Q: What is the target, and what is the starting binder?

A: The target is a HEPN domain-containing protein from Pseudoalteromonas, possibly one domain of it. The binder is a 64-residue minibinder.

Target sequence: MSNTEINSHRMQTEEARRSSTSYWFGVAGKVIEDKLHQELSKNNTSYGWLFTPLVVLISFSCEAGLKSLLLKSNKQPKKTHDLFKLFTELDADTQDRIKKNIKSTEFEATLIKSSKTFEEWRYLESKAEGQKLNANLLFLKELNTGIHECLGVPSPFNHS

Starting binder: MKLSEVEIVEWDNKKKTADAFMKDGKLYRISTNEKGEVVLALFVKENGKYVIKKVITAKKEDEQ

This is the structural model for those sequences.
Amino acid sequence: MSNTEINSHRMQTEEARRSSTSYWFGVAGKVIEDKLHQELSKNNTSYGWLFTPLVVLISFSCEAGLKSLLLKSNKQPKKTHDLFKLFTELDADTQDRIKKNIKSTEFEATLIKSSKTFEEWRYLESKAEGQKLNANLLFLKELNTGIHECLGVPSPFNHS
Amino acid sequence: MKLSEVEIVEWDNKKKTADAFMKDGKLYRISTNEKGEVVLALFVKENGKYVIKKVITAKKEDEQ
Repeated sequence: MSNTEINSHRMQTEEARRSSTSYWFGVAGKVIEDKLHQELSKNNTSYGWLFTPLVVLISFSCEAGLKSLLLKSNKQPKKTHDLFKLFTELDADTQDRIKKNIKSTEFEATLIKSSKTFEEWRYLESKAEGQKLNANLLFLKELNTGIHECLGVPSPFNHS
Repeated sequence: MKLSEVEIVEWDNKKKTADAFMKDGKLYRISTNEKGEVVLALFVKENGKYVIKKVITAKKEDEQ
């Protein structure tokens, strides 16, 4: 096996692994959101803190999916958690397909504001005392849906 | 009653609270009280302001 064939196999293996990660983290996010909604409808607050890991699951699903799309187009993803940086490295046709699922006319601004969600939310215990964080889950779900469509995997956040 | 989709989550590191803003205008504020119980305060948006409607406390032993 040539060095070129070894690198191609490695990238295909990584693509598949990241696609699976993106899918199952999205499913996990959906399961948690459904549990929250189910329990809140019963006035049961025991699961209320799941709102914070929900942010982590959906944002990481987006990151893994973007990295898989880069690998699918034979691009090695940068070692970053920044969703905007990853998105801008996609081919123009892929970017357009993802945007098609986004209803906001402010796509770029919203993506920039959301770009560090995984990085910020995974370590809430380490934040400065006065620090406040904001996560746009509706946008991240729409982004996730567009990414999954391009990957060819089912989207857990389809709106009907 | 159907529960709405979560739109935005905010974390306040000073208060150690999370606010879940729902698409239908409800706000759920999650905190833990001094007894270690999960507290959920429900707010509804009225005339551009969030007004508290309900406070619910769950105890670990209440569900056993």

Q: How does the starting design sit on the target?

A: Its first strand lies along the target's edge strand, with backbone hydrogen bonds from E7, V9 and W11 to target L137, L138, A135 and L133. Around that seam, binder V6, V9 and W11 bury greasy side chains against target F51, V55, W121, L124 and L137. D12 forms a salt bridge with target K132, and E5 forms one with target K141. The other strands cover target G48, W49 and F51, while V38, I56 and A58 reach target T45. Structures and outcomes here are all computed: whether a change helps or hurts binding is a prediction that no measurement has confirmed, and whether any of these designs really binds is unknown.

Q: Start with V38T. V38, on strand 4, packs against target T45 and W49, and its backbone hydrogen-bonds to T45. Is binding to the target tightened or loosened?

A: Seemingly neither, by the prediction, so the starting design remains the parent. T38 still packs on T45 and W49, though the backbone hydrogen bond is gone. Threonine is close to valine in size, which may be why so little changes.

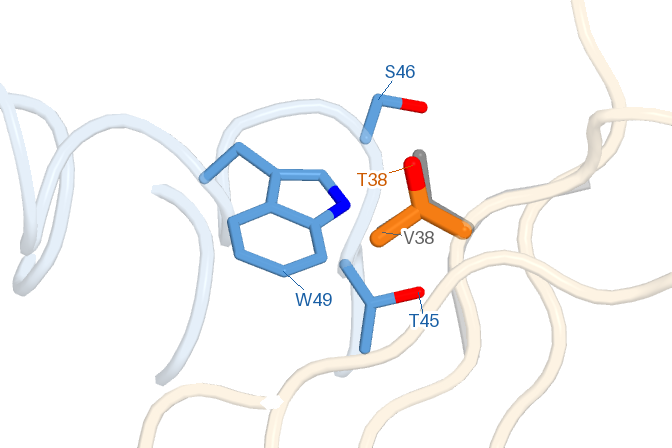
V38T beside target T45, S46 and W49, with the old side chain in gray, the new one in orange and the target's residues in blue. These views use one predicted model apiece and draw its polar contacts as dashes; the text follows the consensus of the predictions, so the two can differ.

Q: Next, a mutant with three changes: E5K, D12S and E63R. E5 pairs with target K141 and D12 with target K132; E63 has no lasting contact. What does this do to the binder's affinity for the target?

A: Lowers it, and by a lot, according to the prediction. The parent stays. The model finds no reliable placement for the mutant, so there are no new contacts to read. Two acids that faced target lysines are gone, one replaced by a positive charge, which plausibly hurts. The trio doesn't show which change matters most.

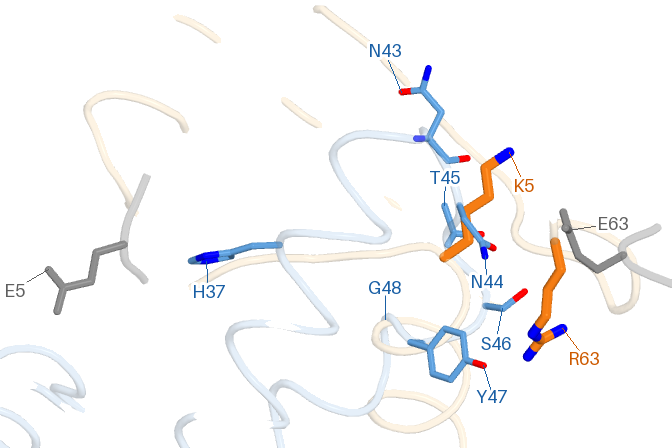
E5K and E63R, with the mutant laid onto the parent's pose, near target H37, N43, N44, T45, S46, Y47 and G48.

Q: Now V6I, N13T and S31V together. V6 packs on target F51 and L137. N13, in a loop, uses its side chain to hydrogen-bond the backbone of target K127 and A128, and pairs backbone to backbone with Q131. S31 only grazes W49. Affinity-enhancing, affinity-reducing or neutral?

A: Affinity-reducing, as predicted, and the parent is kept. I6 holds the same two contacts, and V31 still only grazes W49. T13 keeps the backbone pairing with Q131, but its side chain now bonds to the backbone of Q131 instead of K127 and A128. Losing those two bonds may contribute, though the changes came together.

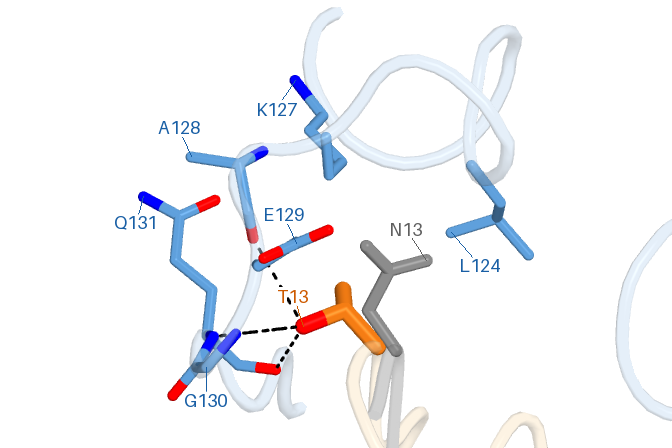
N13T beside target L124, K127, A128, E129, G130 and Q131.

Q: The same three positions, changed differently: V6K, N13Y and S31L. The parent's contacts there are as just described. Where does this mutant land relative to the parent?

A: Far below it, in the model's ranking, so the parent carries on. No dependable binding pose emerges. A lysine in place of V6 would put a charge against greasy F51 and L137, a likely problem, but the bulkier residues at 13 and 31 can't be cleared of blame.

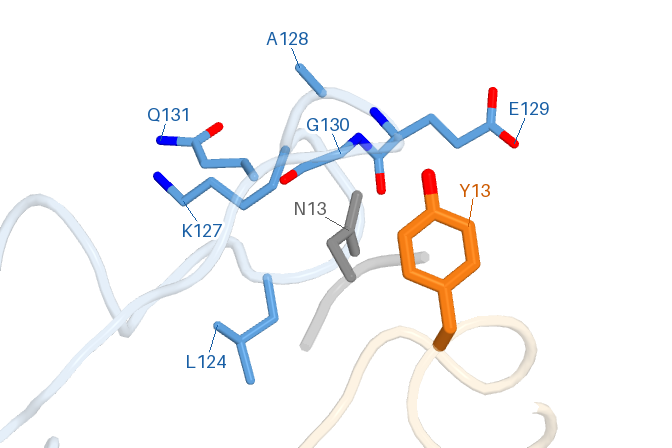
N13Y, with the mutant laid onto the parent's pose, beside target L124, K127, A128, E129, G130 and Q131.

Q: A single change, A20K. A20 is a small residue on strand 2, packed on target F51. Would this be expected to raise or lower binding?

A: Lower it, most likely, and the predicted drop is large. The parent is unchanged. The mutant's position on the target can't be pinned down. A long, charged side chain is a poor match for the aromatic face of F51, which probably explains the result.

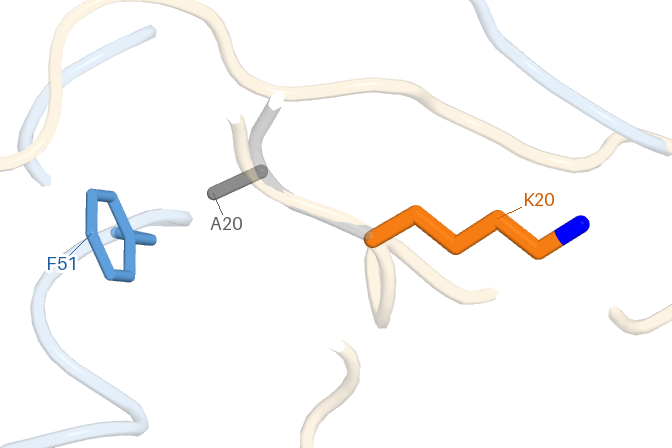
A20K, with the mutant laid onto the parent's pose, beside target F51.

Q: Then I8K, E10Q and A20L. I8, on strand 1, brushes target N134 through L137; E10 hydrogen-bonds to N134 and packs on it; A20 touches F51. Is binding tightened or loosened?

A: Seemingly neither, in the prediction, and the parent stays in place. K8 packs on target N136, Q10 keeps the hydrogen bond to N134, and L20 still packs on F51. Leucine suits that greasy neighbor, and glutamine can hydrogen-bond much as glutamate does, so the near-even result is reasonable.

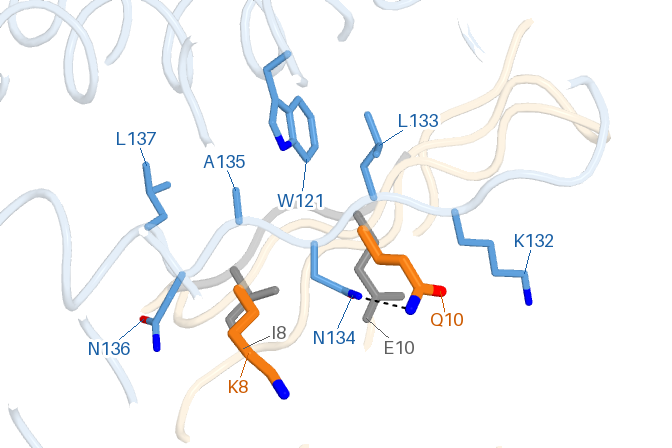
I8K and E10Q along target W121, K132, L133, N134, A135, N136 and L137.

Q: K16T. K16 is on strand 2 and has only a glancing contact with target W49. What does the change do to affinity?

A: Lowers it, the prediction says, so the parent is retained. T16 has the same glancing contact with W49. Elsewhere, binder E10 stops packing on target N134 while K23 starts touching L138. These contacts don't really explain the loss.

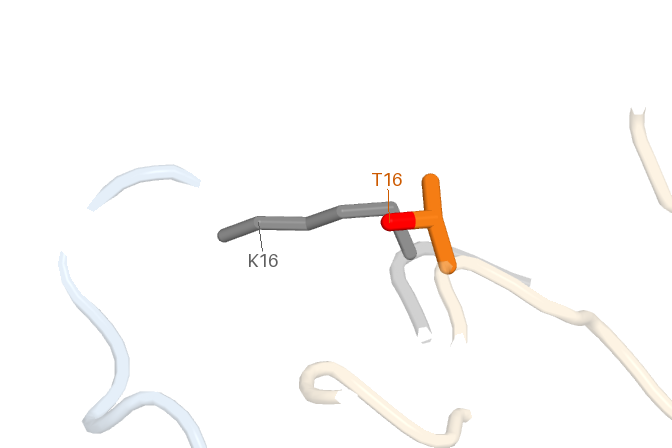
K16T, where no target residue is close enough to be drawn.

Q: L3V. L3 is in the loop before strand 1 and packs on target H37, L40 and S41. How would you classify this mutant?

A: Affinity-enhancing, by prediction, and L3V becomes the new parent. V3 now packs on target E33, L36, H37 and F51. M1 also reaches F51, the backbone of S4 hydrogen-bonds to K141, and I8 packs on N134. The smaller side chain may let this loop settle closer to the greasy L36 and F51.

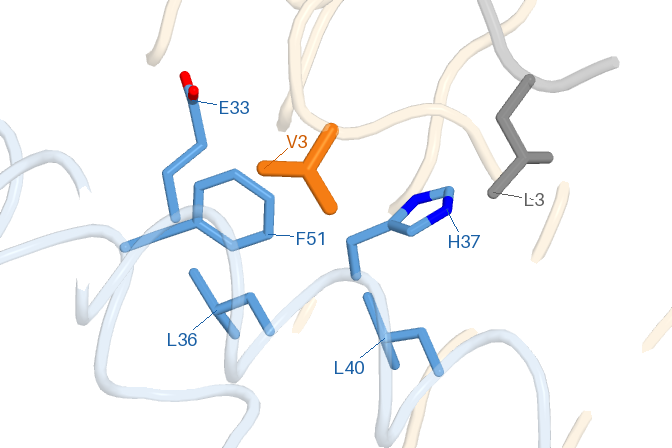
L3V, with the old binder laid onto the new pose, beside target E33, L36, H37, L40 and F51.

Q: On that parent, I30T. I30, on strand 3, packs on target G48, W49 and F51. Where does the mutant land?

A: Below the parent, as modelled, so L3V stands. T30 keeps G48 and W49 but no longer reaches F51, and V3 lets go of E33 and L36. A regained salt bridge between E5 and K141 doesn't make up for it. Threonine is smaller and more polar than isoleucine, so weaker greasy packing is the likely cause.

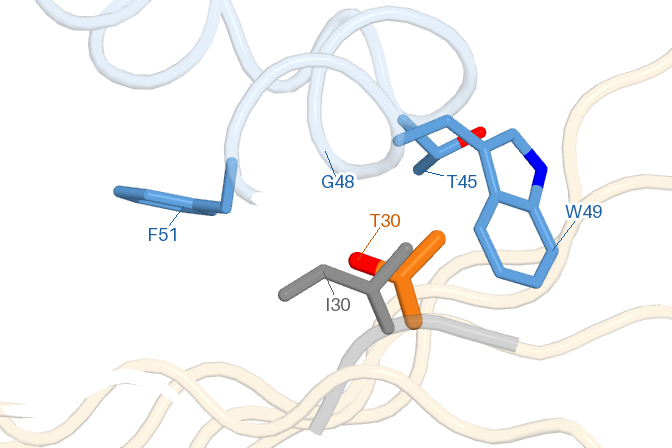
I30T beside target T45, G48, W49 and F51.

Q: A18I. A18, on strand 2, packs on target W49. Would the larger residue raise or lower binding?

A: Neither; the prediction leaves binding about where it was, and the parent stays. I18 touches W49, F51 and W121, while A58 stops packing on T45. Isoleucine evidently fits this greasy patch, but its extra contacts bring no clear predicted gain by themselves.

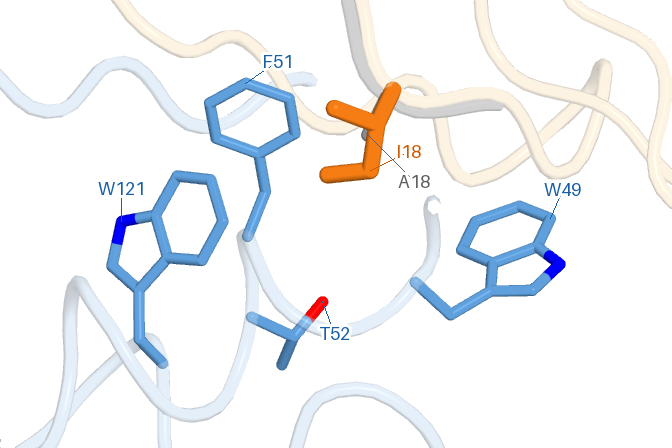
A18I beside target W49, F51, T52 and W121.

Q: Three changes: E7Q, T17V and V39Q. E7 pairs its backbone with target L137 and L138 and packs on L138; T17 and V39 barely meet W49 and T45. Tightened or loosened?

A: Loosened, by the look of the prediction, and severely. L3V remains the parent. The model can't place this mutant with any certainty. E7 had the most contact to lose, but glutamine is similar in size to glutamate, and nothing here shows which change does the damage.

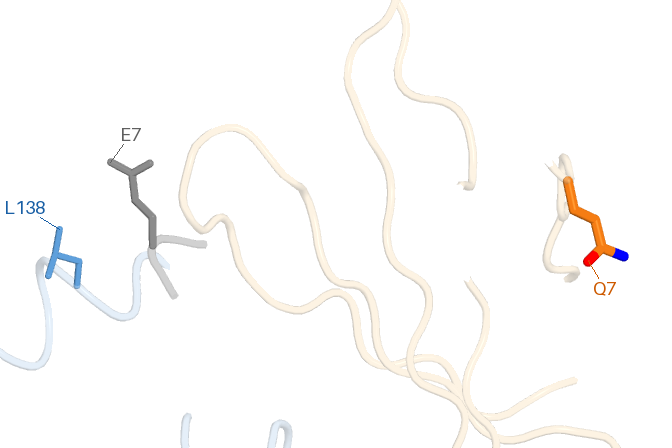
E7Q, with the mutant laid onto the parent's pose, beside target L138.

Q: V6I by itself. V6 packs on target F51 and L137. What happens to affinity?

A: Nothing meaningful, in the prediction; the parent is kept. I6 holds F51 and L137. Nearby, V3 trades E33 and L36 for L40, and M1 gives up F51 for backbone hydrogen bonds to S41 and N43. Swapping one greasy, branched side chain for a slightly larger one appears tolerable here.

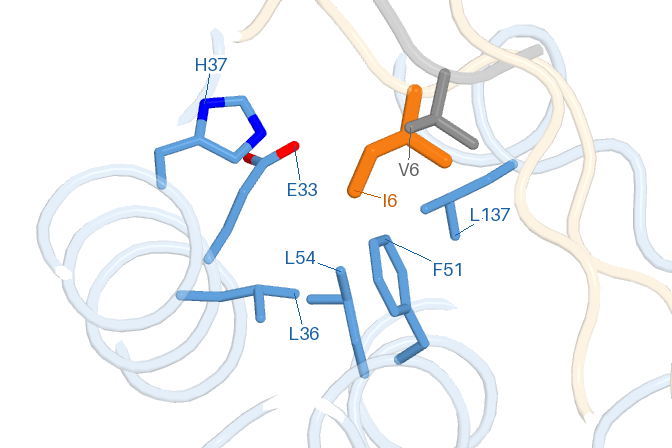
V6I beside target E33, L36, H37, F51, L54 and L137.

Q: A58F. A58 sits in a loop near the binder's end, packs on target T45 and S46, and hydrogen-bonds to T45 through its backbone. Enhancing, reducing or neutral?

A: Affinity-reducing, with a large predicted loss, so the parent holds. F58 packs on N43, N44 and T45, but contact with S46 and the backbone hydrogen bond to T45 both disappear. A bulky ring probably doesn't fit where a small residue let the backbone come close.

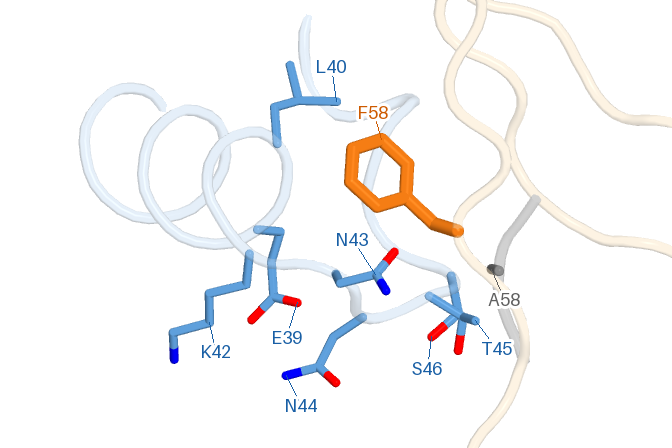
A58F beside target E39, L40, K42, N43, N44, T45 and S46.

Q: A18I, A20L and V38T together. A18 packs on target W49 and A20 on F51; V38 packs on T45, S46 and W49, with a backbone hydrogen bond to T45. Where does this mutant land?

A: Above the parent, by prediction, and it becomes the new parent. I18 packs on W49, F51 and T52, L20 stays on F51, and T38 keeps its contacts and adds a hydrogen bond to W49. More greasy surface near F51 plus that polar contact may explain the gain. A18I on the previous parent and V38T on the starting design each made little difference alone, so no single change earns the credit.

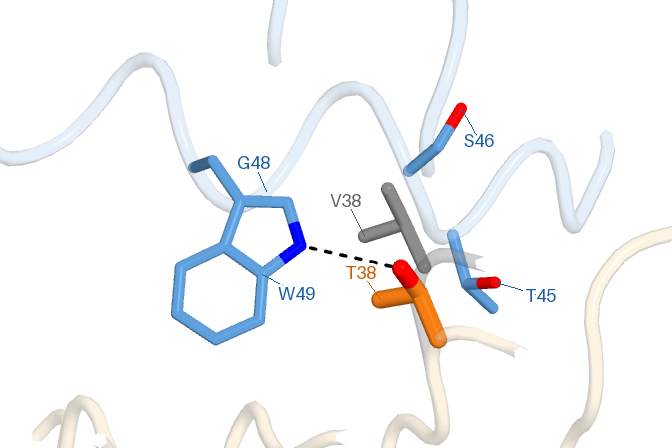
V38T beside target T45, S46, G48 and W49.

Q: On this parent, V3E, V6I and L20Y. V3 packs on target L36, H37 and F51, V6 on F51 and L137, and L20 on F51. Would binding rise or fall?

A: Fall, most likely, so the parent is unchanged. E3 barely meets H37. I6 swaps F51 for L36, and Y20 gains many contacts, including side-chain hydrogen bonds to the backbone of G48 and F51. More contacts don't mean a better prediction here. Putting a charge in V3's greasy spot is a plausible cause, but the trio leaves it unproven.

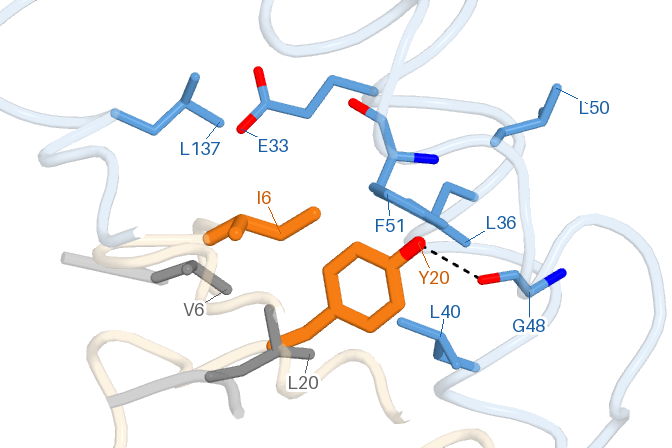
L20Y and V6I beside target E33, L36, L40, G48, L50, F51 and L137.

Q: V9N, K16N and L40W. V9, on strand 1, packs on target F51, V55, W121 and L137 and pairs its backbone with A135. K16 grazes W49, and the binder's L40 packs on T45. Tightened or loosened?

A: Loosened, by the look of the model, and by a wide margin; the parent stays. The binder shifts on the target. N9 keeps the pairing with A135 but touches only L137 of its greasy neighbors, while N16 packs on W49 and W40 on target L40 and T45. A polar residue in V9's greasy pocket likely costs something, though the other changes may share the blame.

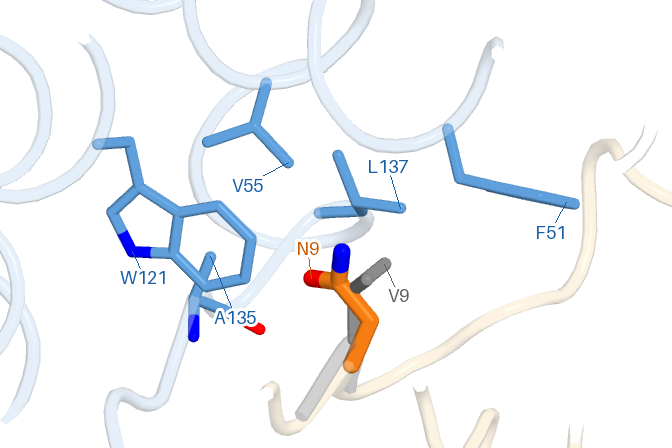
V9N beside target F51, V55, W121, A135 and L137.

Q: E10R, K14R and S31I. E10 hydrogen-bonds to target N134, K14 pairs its backbone with E129 and packs on it, and S31 skims W49. What does this do to affinity?

A: Lowers it sharply, in the prediction, so the parent carries on. The binder moves, and none of the three new residues holds a lasting contact. T38 also loses its hydrogen bond to W49. The contacts show a seam coming apart, not which change starts it.

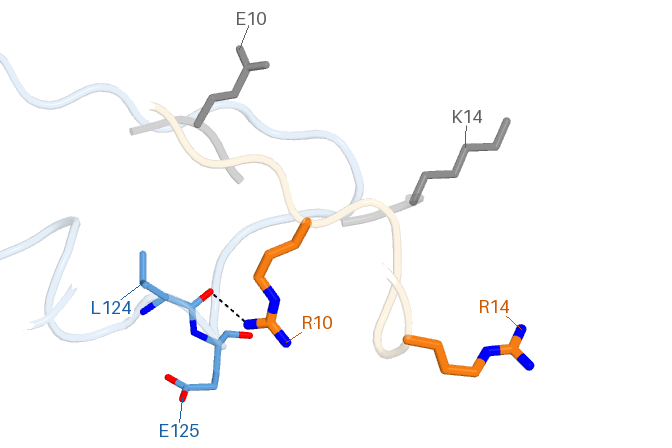
E10R and K14R, with the old binder laid onto the new pose, beside target L124 and E125.

Q: D12L. D12, at the end of strand 1, forms a salt bridge with target K132 and packs on it. How does this mutant classify?

A: Affinity-reducing, with a large predicted drop, and the parent is kept. No trustworthy pose comes out. Leucine can't pair with the lysine's charge, so the lost salt bridge is the likeliest reason.

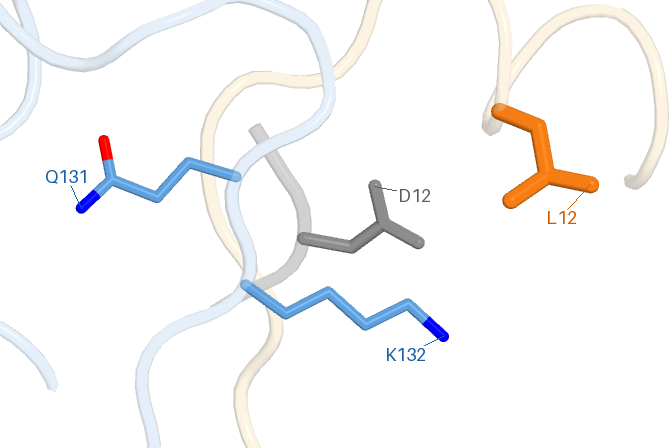
D12L, with the mutant laid onto the parent's pose, beside target Q131 and K132.

Q: Which design is best overall, then?

A: The parent that combines L3V with A18I, A20L and V38T. It is predicted to bind far better than the starting design.

Best design: MKVSEVEIVEWDNKKKTIDLFMKDGKLYRISTNEKGETVLALFVKENGKYVIKKVITAKKEDEQ

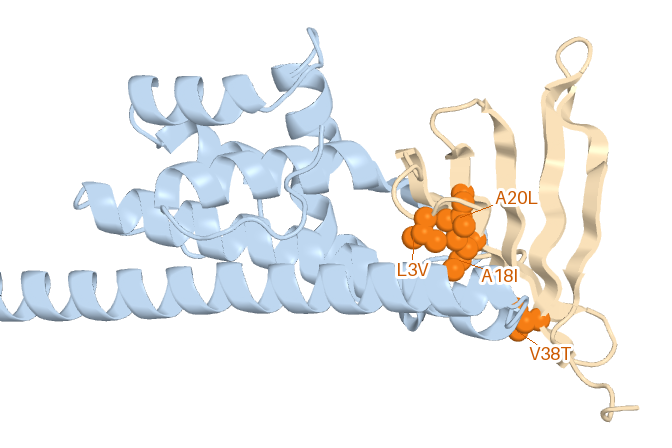
The whole final complex, with the target in pale blue, the binder in pale orange and the side chains that differ from the start as orange spheres.

Q: What does this target want from a binder?

A: The predictions favor a first strand that pairs with the target's edge strand from L133 to L138, with greasy residues facing F51, V55, W121 and L137. Valine serves at 9, and valine or isoleucine at 6. Valine also does well at 3, beside L36, H37 and F51. Charged or polar replacements at these three positions appeared only in losing groups, so the case against them is suggestive.

Around W49 and F51, the predictions favor isoleucine at 30 over threonine. They accept isoleucine at 18 and leucine at 20, and count strongly against lysine at 20. Threonine is fine at 38.

Charge matters at the rim. Keep D12 opposite K132, since losing it alone is predicted to be very costly. An acid at 5 suits K141, but that salt bridge comes and goes between models, so its value is less certain. N13 seems worth keeping for its bonds to the K127 and A128 backbone, though its replacements were only tried in groups. At 10, glutamate or glutamine can hold N134, while arginine was part of a losing group.

Keep 58 small, so that the backbone can reach T45; phenylalanine there is strongly disfavored. Keep K16 rather than threonine too, although the contacts don't say why. Above all, don't judge a change by how many contacts it adds: the predictions favor side chains that match their neighbors in size, charge and greasiness.